# Antibody Fv variants against an HTH arsR-type domain-containing protein

The target is an HTH arsR-type domain-containing protein from Rhodobacterales.

Target sequence: MKIESPHTDDLDLAIAASSFAALGSEQRLGVLRVLVRAGPDGLNIGTLGERSGVTGSTLTHHVKILAQAGLVKQARQGRSIICAAVAYDQIKSLSNFLLTACCADSTTACKDHDHG

Starting Fv (VH and VL, each numbered sequentially): VH: QVELVQSGAEVKKPGESLKISCKGSGYTFTDYTIGWVRQAPGKGLEWMGEINPKKSKAEYSPSFQGQVTISADKSISTAYLQWSSLKASDTAMYYCARDLQESPAYEYWGQGTLVTVSS VL: DIALTQPASVSGSPGQSITISCTGTSSDIGYGDYVSWYQQHPGKAPKLMIYEVSKRPSGVSNRFSGSKSGNTASLTISGLQAEDEADYYCSSIDVRQSAEVFGGGTKLTVL

Co-folded model of the target and the binder:
Amino acid sequence: MKIESPHTDDLDLAIAASSFAALGSEQRLGVLRVLVRAGPDGLNIGTLGERSGVTGSTLTHHVKILAQAGLVKQARQGRSIICAAVAYDQIKSLSNFLLTACCADSTTACKDHDHG
Amino acid sequence: QVELVQSGAEVKKPGESLKISCKGSGYTFTDYTIGWVRQAPGKGLEWMGEINPKKSKAEYSPSFQGQVTISADKSISTAYLQWSSLKASDTAMYYCARDLQESPAYEYWGQGTLVTVSS
Amino acid sequence: DIALTQPASVSGSPGQSITISCTGTSSDIGYGDYVSWYQQHPGKAPKLMIYEVSKRPSGVSNRFSGSKSGNTASLTISGLQAEDEADYYCSSIDVRQSAEVFGGGTKLTVL
């Protein structure tokens, strides 16, 4: 008897939906972009606030939401808590989720697109 | 048994240097940071900073940055707090402390080193 | 420099419950769960009573409990006893400063 695995698109869809919901705030999107630009070493919360323009309890709230959505990780080094965006490939996968199979069901050439 | 043993009380004059010590035993010294906490007579606790002995990296409270040096010698499991030029306002009890195994909370404390600075 | 805010003193009678407050900011108490409480008797080193907001180290009575809401943490001592008379300090990691911050301390008197 053949056992079929769950469709991976269903799992990816749920993860993608959670991630995009977390980014549905102008401030949270800005916070993530600052961390992406900072690179894998990340930033402490103080520096993140200065660069993002989001401070106080609003910043800590947004970092928690991004962490819960799996877009940010936190690590403790003594009394430092460092925030970093998840790896580039994970961020790229999220943006590519929308573009995968672009025009796949179209019978006409996609104008103004370069699919490579 | 985890134990932190500090050097003895000091009586100093303003302008003198001082280095006090905190020796850790009963655990792997390089696995934990050592924090330093100051308490002026009749006053509250103030966090001064901490040292990661494995990396020889100190972090300081903004209030104490540049005023003291925190260091460690991992070969003898000892952390240090030192001043290059003491002030009368440095008169205080100084504690070293180590965290719980799994949390940044000071479970283990040295007995304290009283530093008296008077002219 | 900036200490967490605690009342200077509180008092209660044996058997009562009291609560000591500790107010900070979104970068310390309001950020995470690294809130601790310390008891200090005169002439002694501090003793850890509560860590991570509400956890008790081994050997600490369940009469001591902790909680937080927003930027304010609370230590509650039930069934007050004479030996509870001491100074109490809260502390938290301040994530902006990468530092530990203590409250100013609260003297508990048992009448």
């Amino acid at each position: 008897m053949k056992i079929e695995s769950p469709h991976t698109d269903d799992l990816d869809l749920a993860i993608a939906a959670s991630s995009f919901a977390a980014l549905g705030s102008e401030q949270r999107l800005g916070v993530l972009r600052v961390l992406v630009r900072a690179g894998p070493d990340g930033l402490n919360i103080g520096t993140l606030g200065e660069r993002s323009g989001v401070t106080g309890s609003t910043l800590t709230h947004h970092v928690k939401i991004l962490a819960q959505a799996g877009l940010v990780k936190q690590a403790r080094q003594g009394r430092s808590i460092i925030c970093a965006a998840v790896a580039y490939d994970q961020i790229k996968s999220l943006s590519n989720f929308l573009l995968t199979a672009c025009c796949a069901d179209s019978t006409t050439a996609c104008k103004d697109h370069d699919h490579g | 048994q985890v134990e932190l043993v500090q050097s003895g009380a000091e009586v100093k004059k303003p302008g003198e240097s001082l280095k006090i010590s905190c020796k850790g035993s009963g655990y792997t010294f390089t696995d934990y940071t050592i924090g330093w906490v100051r308490q002026a007579p009749g006053k509250g606790l103030e966090w001064m900073g901490e040292i990661n002995p494995k990396k020889s990296k100190a972090e300081y409270s903004p209030s104490f940055q540049g005023q003291v040096t925190i260091s460690a010698d991992k070969s003898i499991s000892t952390a240090y707090l030192q001043w290059s030029s003491l002030k009368a306002s440095d008169t205080a009890m100084y504690y070293c402390a180590r965290d719980l195994q799994e949390s940044p909370a000071y479970e283990y404390w040295g007995q304290g080193t009283l530093v008296t600075v008077s002219s | 420099d900036i200490a967490l805010t605690q009342p200077a003193s509180v008092s209660g009678s044996p058997g009562q419950s009291i609560t000591i407050s500790c107010t900070g900011t979104s970068s310390d108490i309001g950020y995470g769960d690294y809130v601790s409480w310390y008891q200090q008797h005169p002439g002694k080193a501090p003793k850890l009573m509560i860590y991570e907001v509400s956890k008790r180290p081994s050997g600490v009575s369940n009469r001591f409990s902790g909680s937080k809401s927003g930027n304010t943490a609370s230590l509650t001592i039930s069934g007050l006893q004479a030996e509870d008379e001491a100074d109490y300090y809260c502390s938290s990691i301040d994530v902006r400063q990468s530092a530990e911050v203590f409250g100013g301390g609260t003297k508990l008197t048992v009448l």

All structures and binding outcomes described here are computed, and none comes from an experiment.

## 1. VH E50W

VH Glu50, in CDR-H2, lies against the target's loop residues Gly78 and Arg79, forming a salt bridge with Arg79 and a hydrogen bond to its backbone. Tryptophan here is predicted to weaken binding, so the starting design remains the current lead. No reliable pose emerges, but losing the acidic partner of Arg79 is a likely cause.

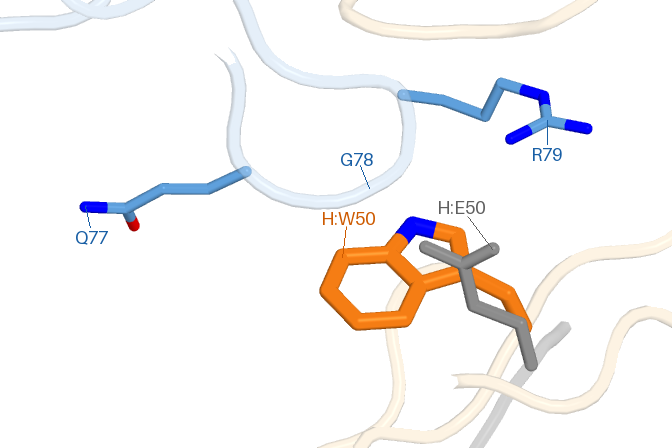
VH E50W, with the old side chain in gray, the new one in orange and target Gln77, Gly78 and Arg79 in blue. Dashes in these pictures mark polar contacts in a single prediction; the text follows the consensus of the predictions, so the two can differ.

## 2. VL S98V

VL Ser98, in CDR-L3, contacts and hydrogen-bonds to target Ser80. The mutation to valine is predicted to be neutral and is not kept. Valine preserves the contact without the hydrogen bond, suggesting that a small side chain can suffice.

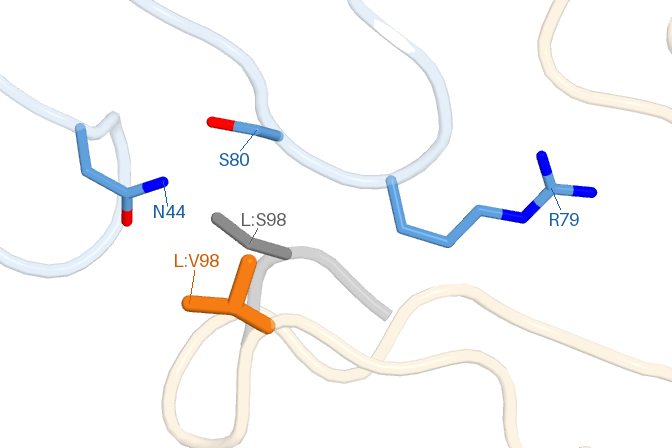
VL S98V beside target Asn44, Arg79 and Ser80.

## 3. VL A99V

Valine replaces VL Ala99, a CDR-L3 residue that only grazes target Arg79. Predicted affinity is essentially unchanged, and alanine stays. Valine is just as peripheral, but the pose shifts: VH Thr33 meets target Gly78, while VH Glu50 loses its salt bridge to Arg79. These changes may offset each other.

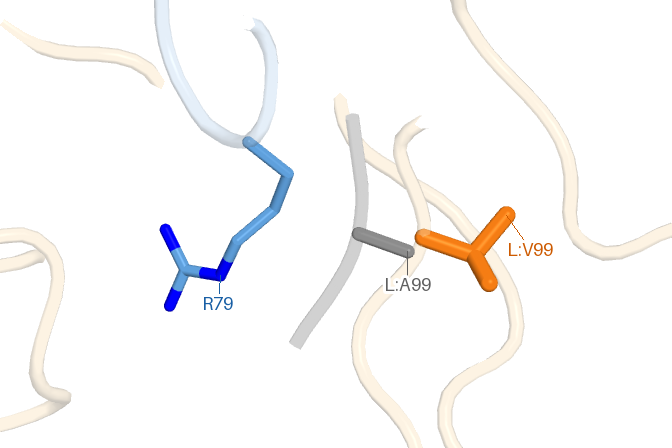
VL A99V with target Arg79.

## 4. VL I93D

VL Ile93, in CDR-L3, rests against target Arg79. With aspartate in its place, predicted affinity decreases sharply, and the variant is dropped. The complex cannot be modelled with confidence. An acid might seem a natural partner for arginine, but this position probably supplies nonpolar packing that a short, charged side chain cannot replace.

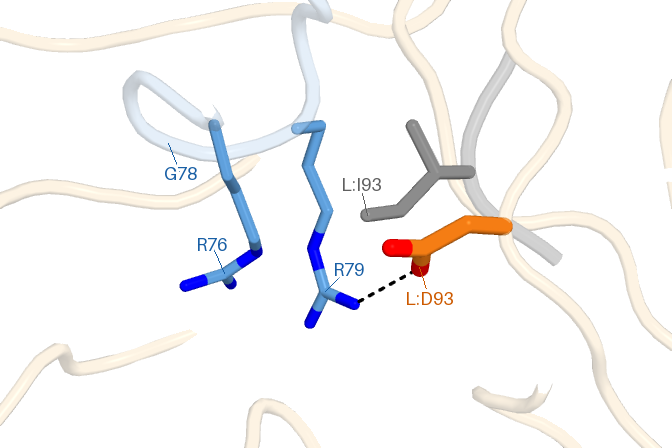
VL I93D with target Arg76, Gly78 and Arg79.

## 5. VH E102D

This mutation shortens VH Glu102, a CDR-H3 residue with no consistent target contact. It is predicted to improve binding, and the variant becomes the current lead. The aspartate makes only marginal contact with target Arg76. A shorter acid may position its charge or its loop more favorably, though the contacts alone do not explain the gain.

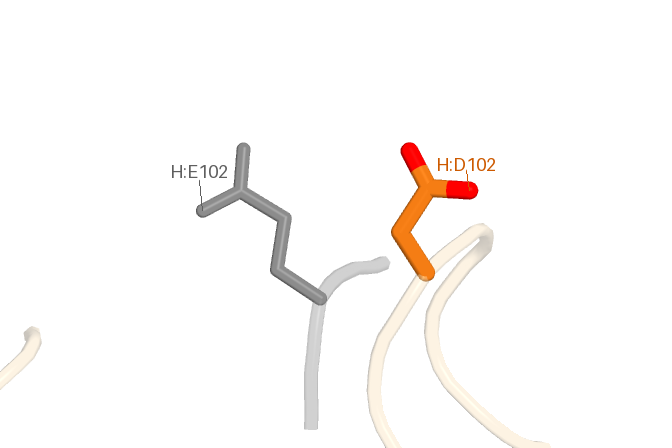
VH E102D, with no target residue near enough to be shown.

## 6. VL S98W

Tryptophan replaces VL Ser98, the hydrogen-bonding neighbor of target Ser80. The mutation is predicted to be strongly deleterious and is discarded. There is no dependable pose to inspect. Because valine gives up the hydrogen bond at no evident cost, the bulk of the indole is the more plausible problem.

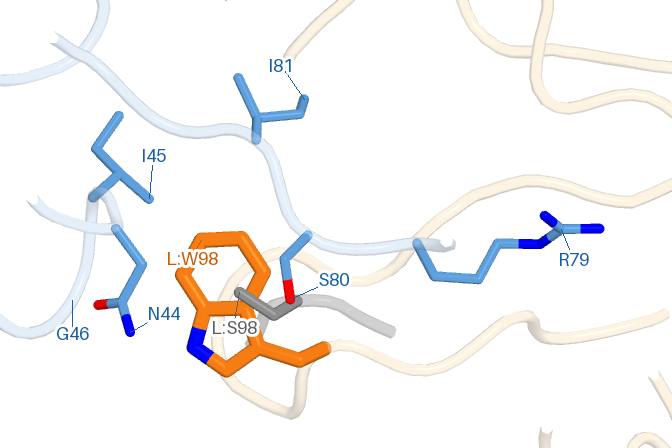
VL S98W among target Asn44, Ile45, Gly46, Arg79, Ser80 and Ile81.

## 7. VL S26R

VL Ser26, in CDR-L1, sits against Ser57 in a target helix. Arginine here is predicted to impair binding, leaving the current lead unchanged. The new side chain only brushes target Gly56. VL Tyr31 trades its hydrogen bond to target Gln74 for one to Thr60, and VL Val95 loses contact with target Ile81. The long side chain appears to disturb how VL sits on the target.

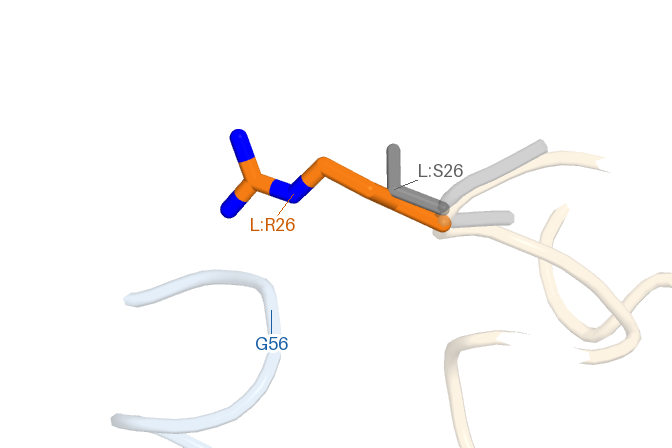
VL S26R near target Gly56, with the previous binder superimposed on the new pose.

## 8. VH E50Y

Tyrosine replaces VH Glu50, which touches target Gly78 and engages both the charge and the backbone of Arg79. Predicted affinity decreases, so glutamate is retained. The tyrosine lies against both residues and hydrogen-bonds to the backbone of target Gln77, while VH Tyr106 gains a hydrogen bond to Arg79. As with tryptophan, an aromatic ring seems unable to make up for the lost carboxylate.

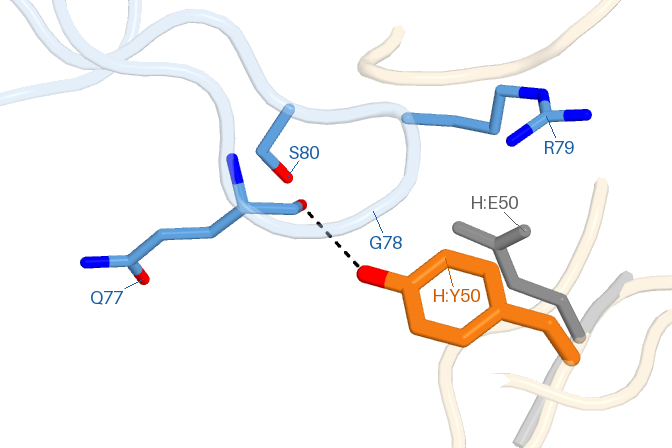
VH E50Y alongside target Gln77, Gly78, Arg79 and Ser80.

## 9. VH D99Q

VH Asp99, in CDR-H3, forms a salt bridge with target Arg79. Glutamine leaves predicted affinity about the same and is not adopted. It scarcely reaches Arg79. VH Glu50 loses its contact with target Gly78 and its bond to the Arg79 backbone, and VH Pro104 no longer packs against Arg79. New hydrogen bonds, from VH Tyr106 to Arg79 and from VL Ser26 to target Thr60, may compensate.

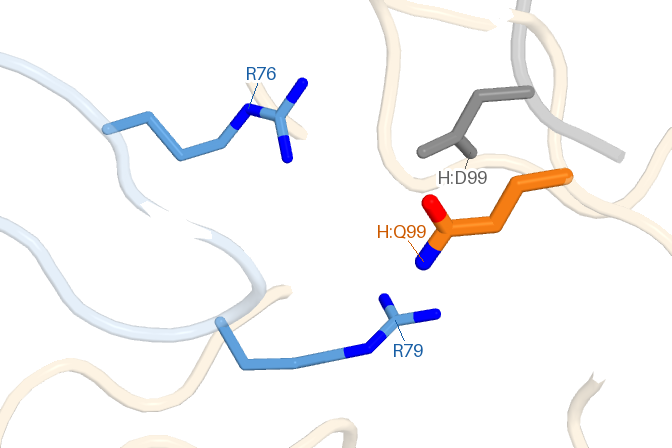
VH D99Q with target Arg76 and Arg79.

## 10. VL E100Y

VL Glu100, in CDR-L3, also forms a salt bridge with target Arg79. Exchanging it for tyrosine is predicted to weaken binding, and the current lead stands. The variant's pose is uncertain, but the missing charge pair probably accounts for the decline.

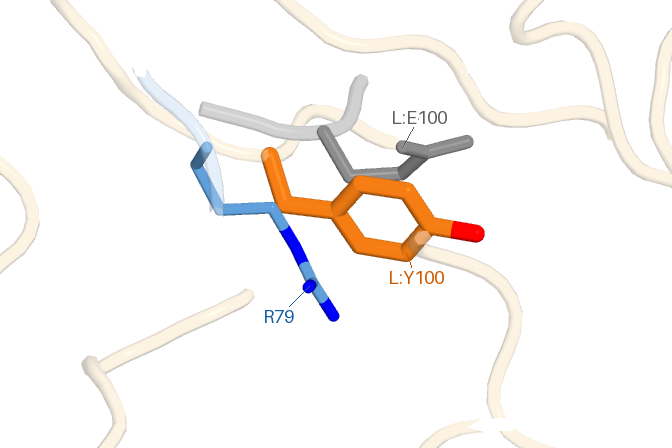
VL E100Y with target Arg79.

## 11. VL A99D

Aspartate replaces VL Ala99, which has only a glancing contact with target Arg79. The mutation is predicted to be deleterious and is not carried forward. The aspartate remains marginal to Arg79, forming no salt bridge, and VL Ser98 loses its hydrogen bond to target Ser80. That bond appears dispensable in variant 2, so an unpaired charge in CDR-L3 may be the greater cost.

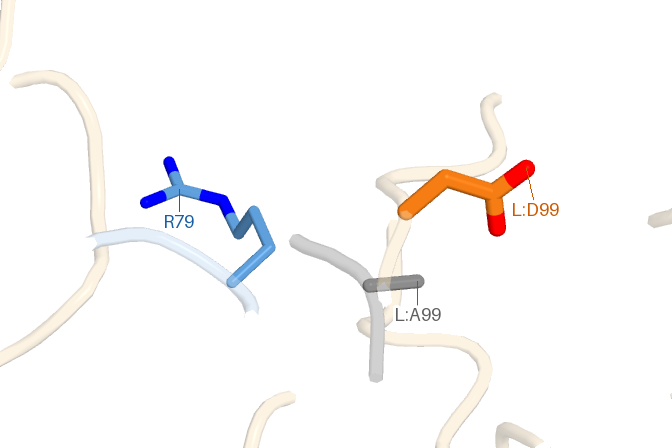
VL A99D near target Arg79.

## 12. VL I93D

VL Ile93, still resting against target Arg79, is again changed to aspartate, now alongside VH E102D. The mutation is predicted to impair binding severely and is set aside. Once more no reliable structure results. The agreement between the two backgrounds supports a need for nonpolar packing here.

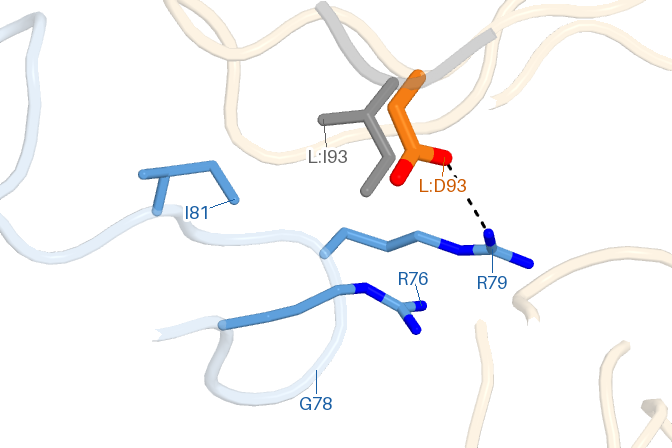
VL I93D with target Arg76, Gly78, Arg79 and Ile81.

## 13. VL S98H

Histidine takes the place of VL Ser98, which touches and hydrogen-bonds to target Ser80. Predicted affinity decreases, and serine stays. The histidine instead contacts and hydrogen-bonds to target Asn44. VL Arg96 gains a salt bridge to the target's Glu50, and VL Tyr31 meets target Gly56.

However, VL Tyr31 loses its packing with target Thr60 and its hydrogen bond to Gln74, and VL Val95 parts from target Ile81. Taken with the valine and tryptophan variants, this suggests that a ring is too large to fit without displacing neighboring contacts.

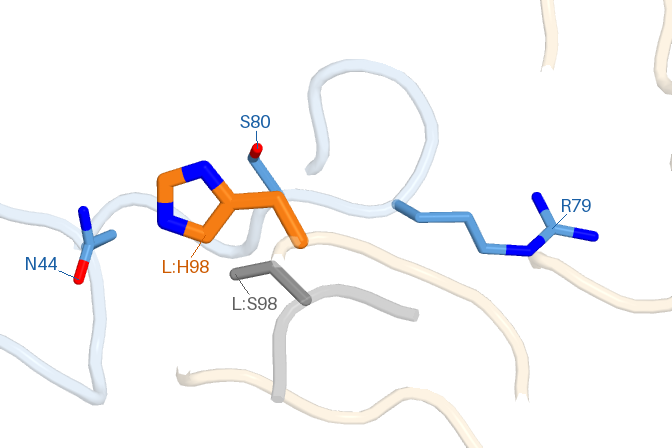
VL S98H beside target Asn44, Arg79 and Ser80.

## 14. VH S103L

VH Ser103, in CDR-H3, lightly touches target Arg76. Leucine here is predicted to strengthen binding and joins VH E102D in the current lead. Its own contact with Arg76 is equally slight, but the adjacent VH Asp102 gains a backbone hydrogen bond to that residue. The benefit may therefore be indirect, arising from the conformation of the loop.

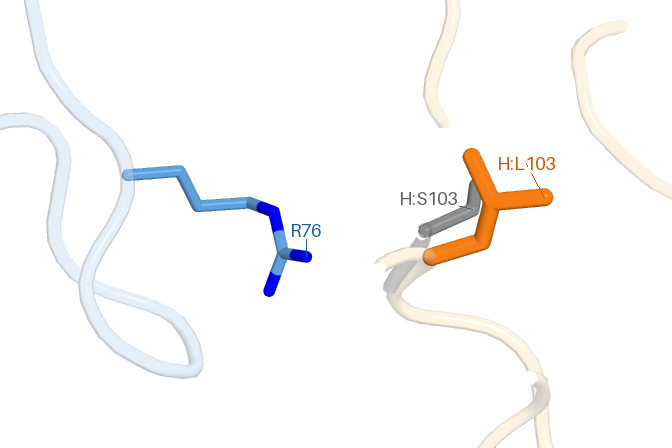
VH S103L with target Arg76.

## 15. VH P104Y

VH Pro104, in CDR-H3, lies against target Arg76 and Arg79 and makes a backbone hydrogen bond to the latter. With tyrosine, predicted affinity decreases steeply, so proline is kept. No trustworthy pose is available. The compact proline ring probably both shapes the loop and fits against the arginines in a way that tyrosine cannot.

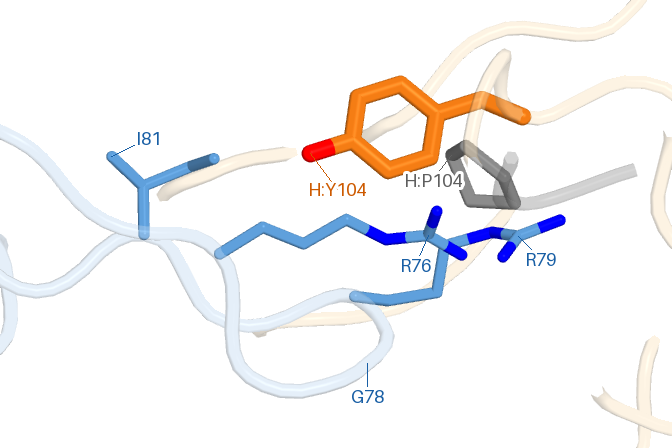
VH P104Y with target Arg76, Gly78, Arg79 and Ile81.

## 16. VL R96I

VL Arg96, in CDR-L3, only skims target Ile45, Gly46 and Gly56. The mutation to isoleucine is predicted to be beneficial and enters the current lead. Isoleucine settles against target Gly56 and Thr60. A compact nonpolar side chain likely suits the glycine backbone and threonine methyl group better than a flexible, charged one.

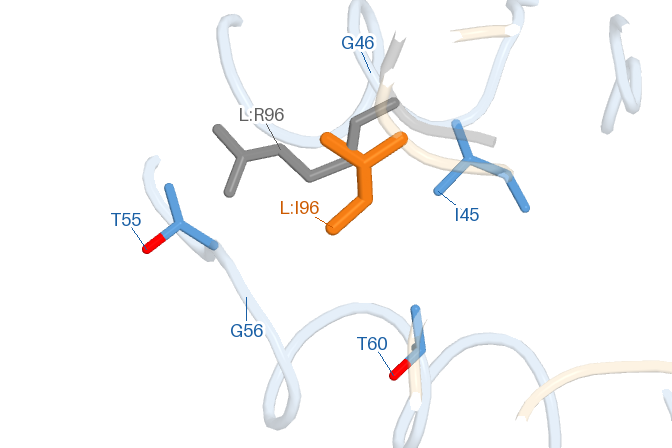
VL R96I among target Ile45, Gly46, Thr55, Gly56 and Thr60.

## Final design and interface preferences

The best design is VH E102D/S103L with VL R96I. Its predicted binding is far better than that of the starting Fv, and its interface is modelled with moderate confidence.

Final Fv: VH: QVELVQSGAEVKKPGESLKISCKGSGYTFTDYTIGWVRQAPGKGLEWMGEINPKKSKAEYSPSFQGQVTISADKSISTAYLQWSSLKASDTAMYYCARDLQDLPAYEYWGQGTLVTVSS VL: DIALTQPASVSGSPGQSITISCTGTSSDIGYGDYVSWYQQHPGKAPKLMIYEVSKRPSGVSNRFSGSKSGNTASLTISGLQAEDEADYYCSSIDVIQSAEVFGGGTKLTVL

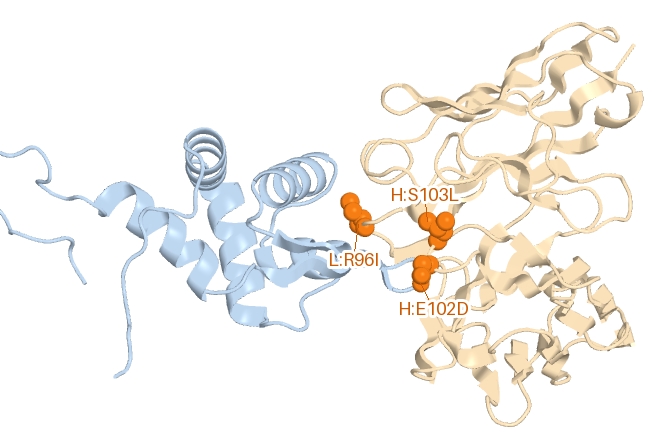
The final complex, with the target in pale blue, the binder in pale orange and side chains that differ from the start as orange spheres.

The predictions favor a binder that surrounds target Arg79 with both charge and packing. Glutamates at VH 50 and VL 100 supply salt bridges, as does the more replaceable VH Asp99. Nonpolar VL Ile93 and compact VH Pro104 lie against the arginine, together with the untested VH Trp47 and VH Tyr106. Near target Arg76, aspartate at VH 102 and leucine at VH 103 are preferred, possibly for their effect on CDR-H3 shape.

On the adjoining surface, the predictions favor isoleucine at VL 96 against target Gly56 and Thr60, and a small residue at VL 98 beside target Ser80. VL Tyr31 and VL Val95 cover target Ile45. Neither is mutated, but their respective contacts with target Gln74 and Ile81 disappear in variants with lower predicted affinity.

The changes to avoid, according to the models, are aromatic replacements for the Arg79-binding glutamates or VH Pro104, bulky side chains at VL 26 or VL 98, and aspartate at VL 93 or VL 99, where proximity to an arginine is not enough to make an acid favorable.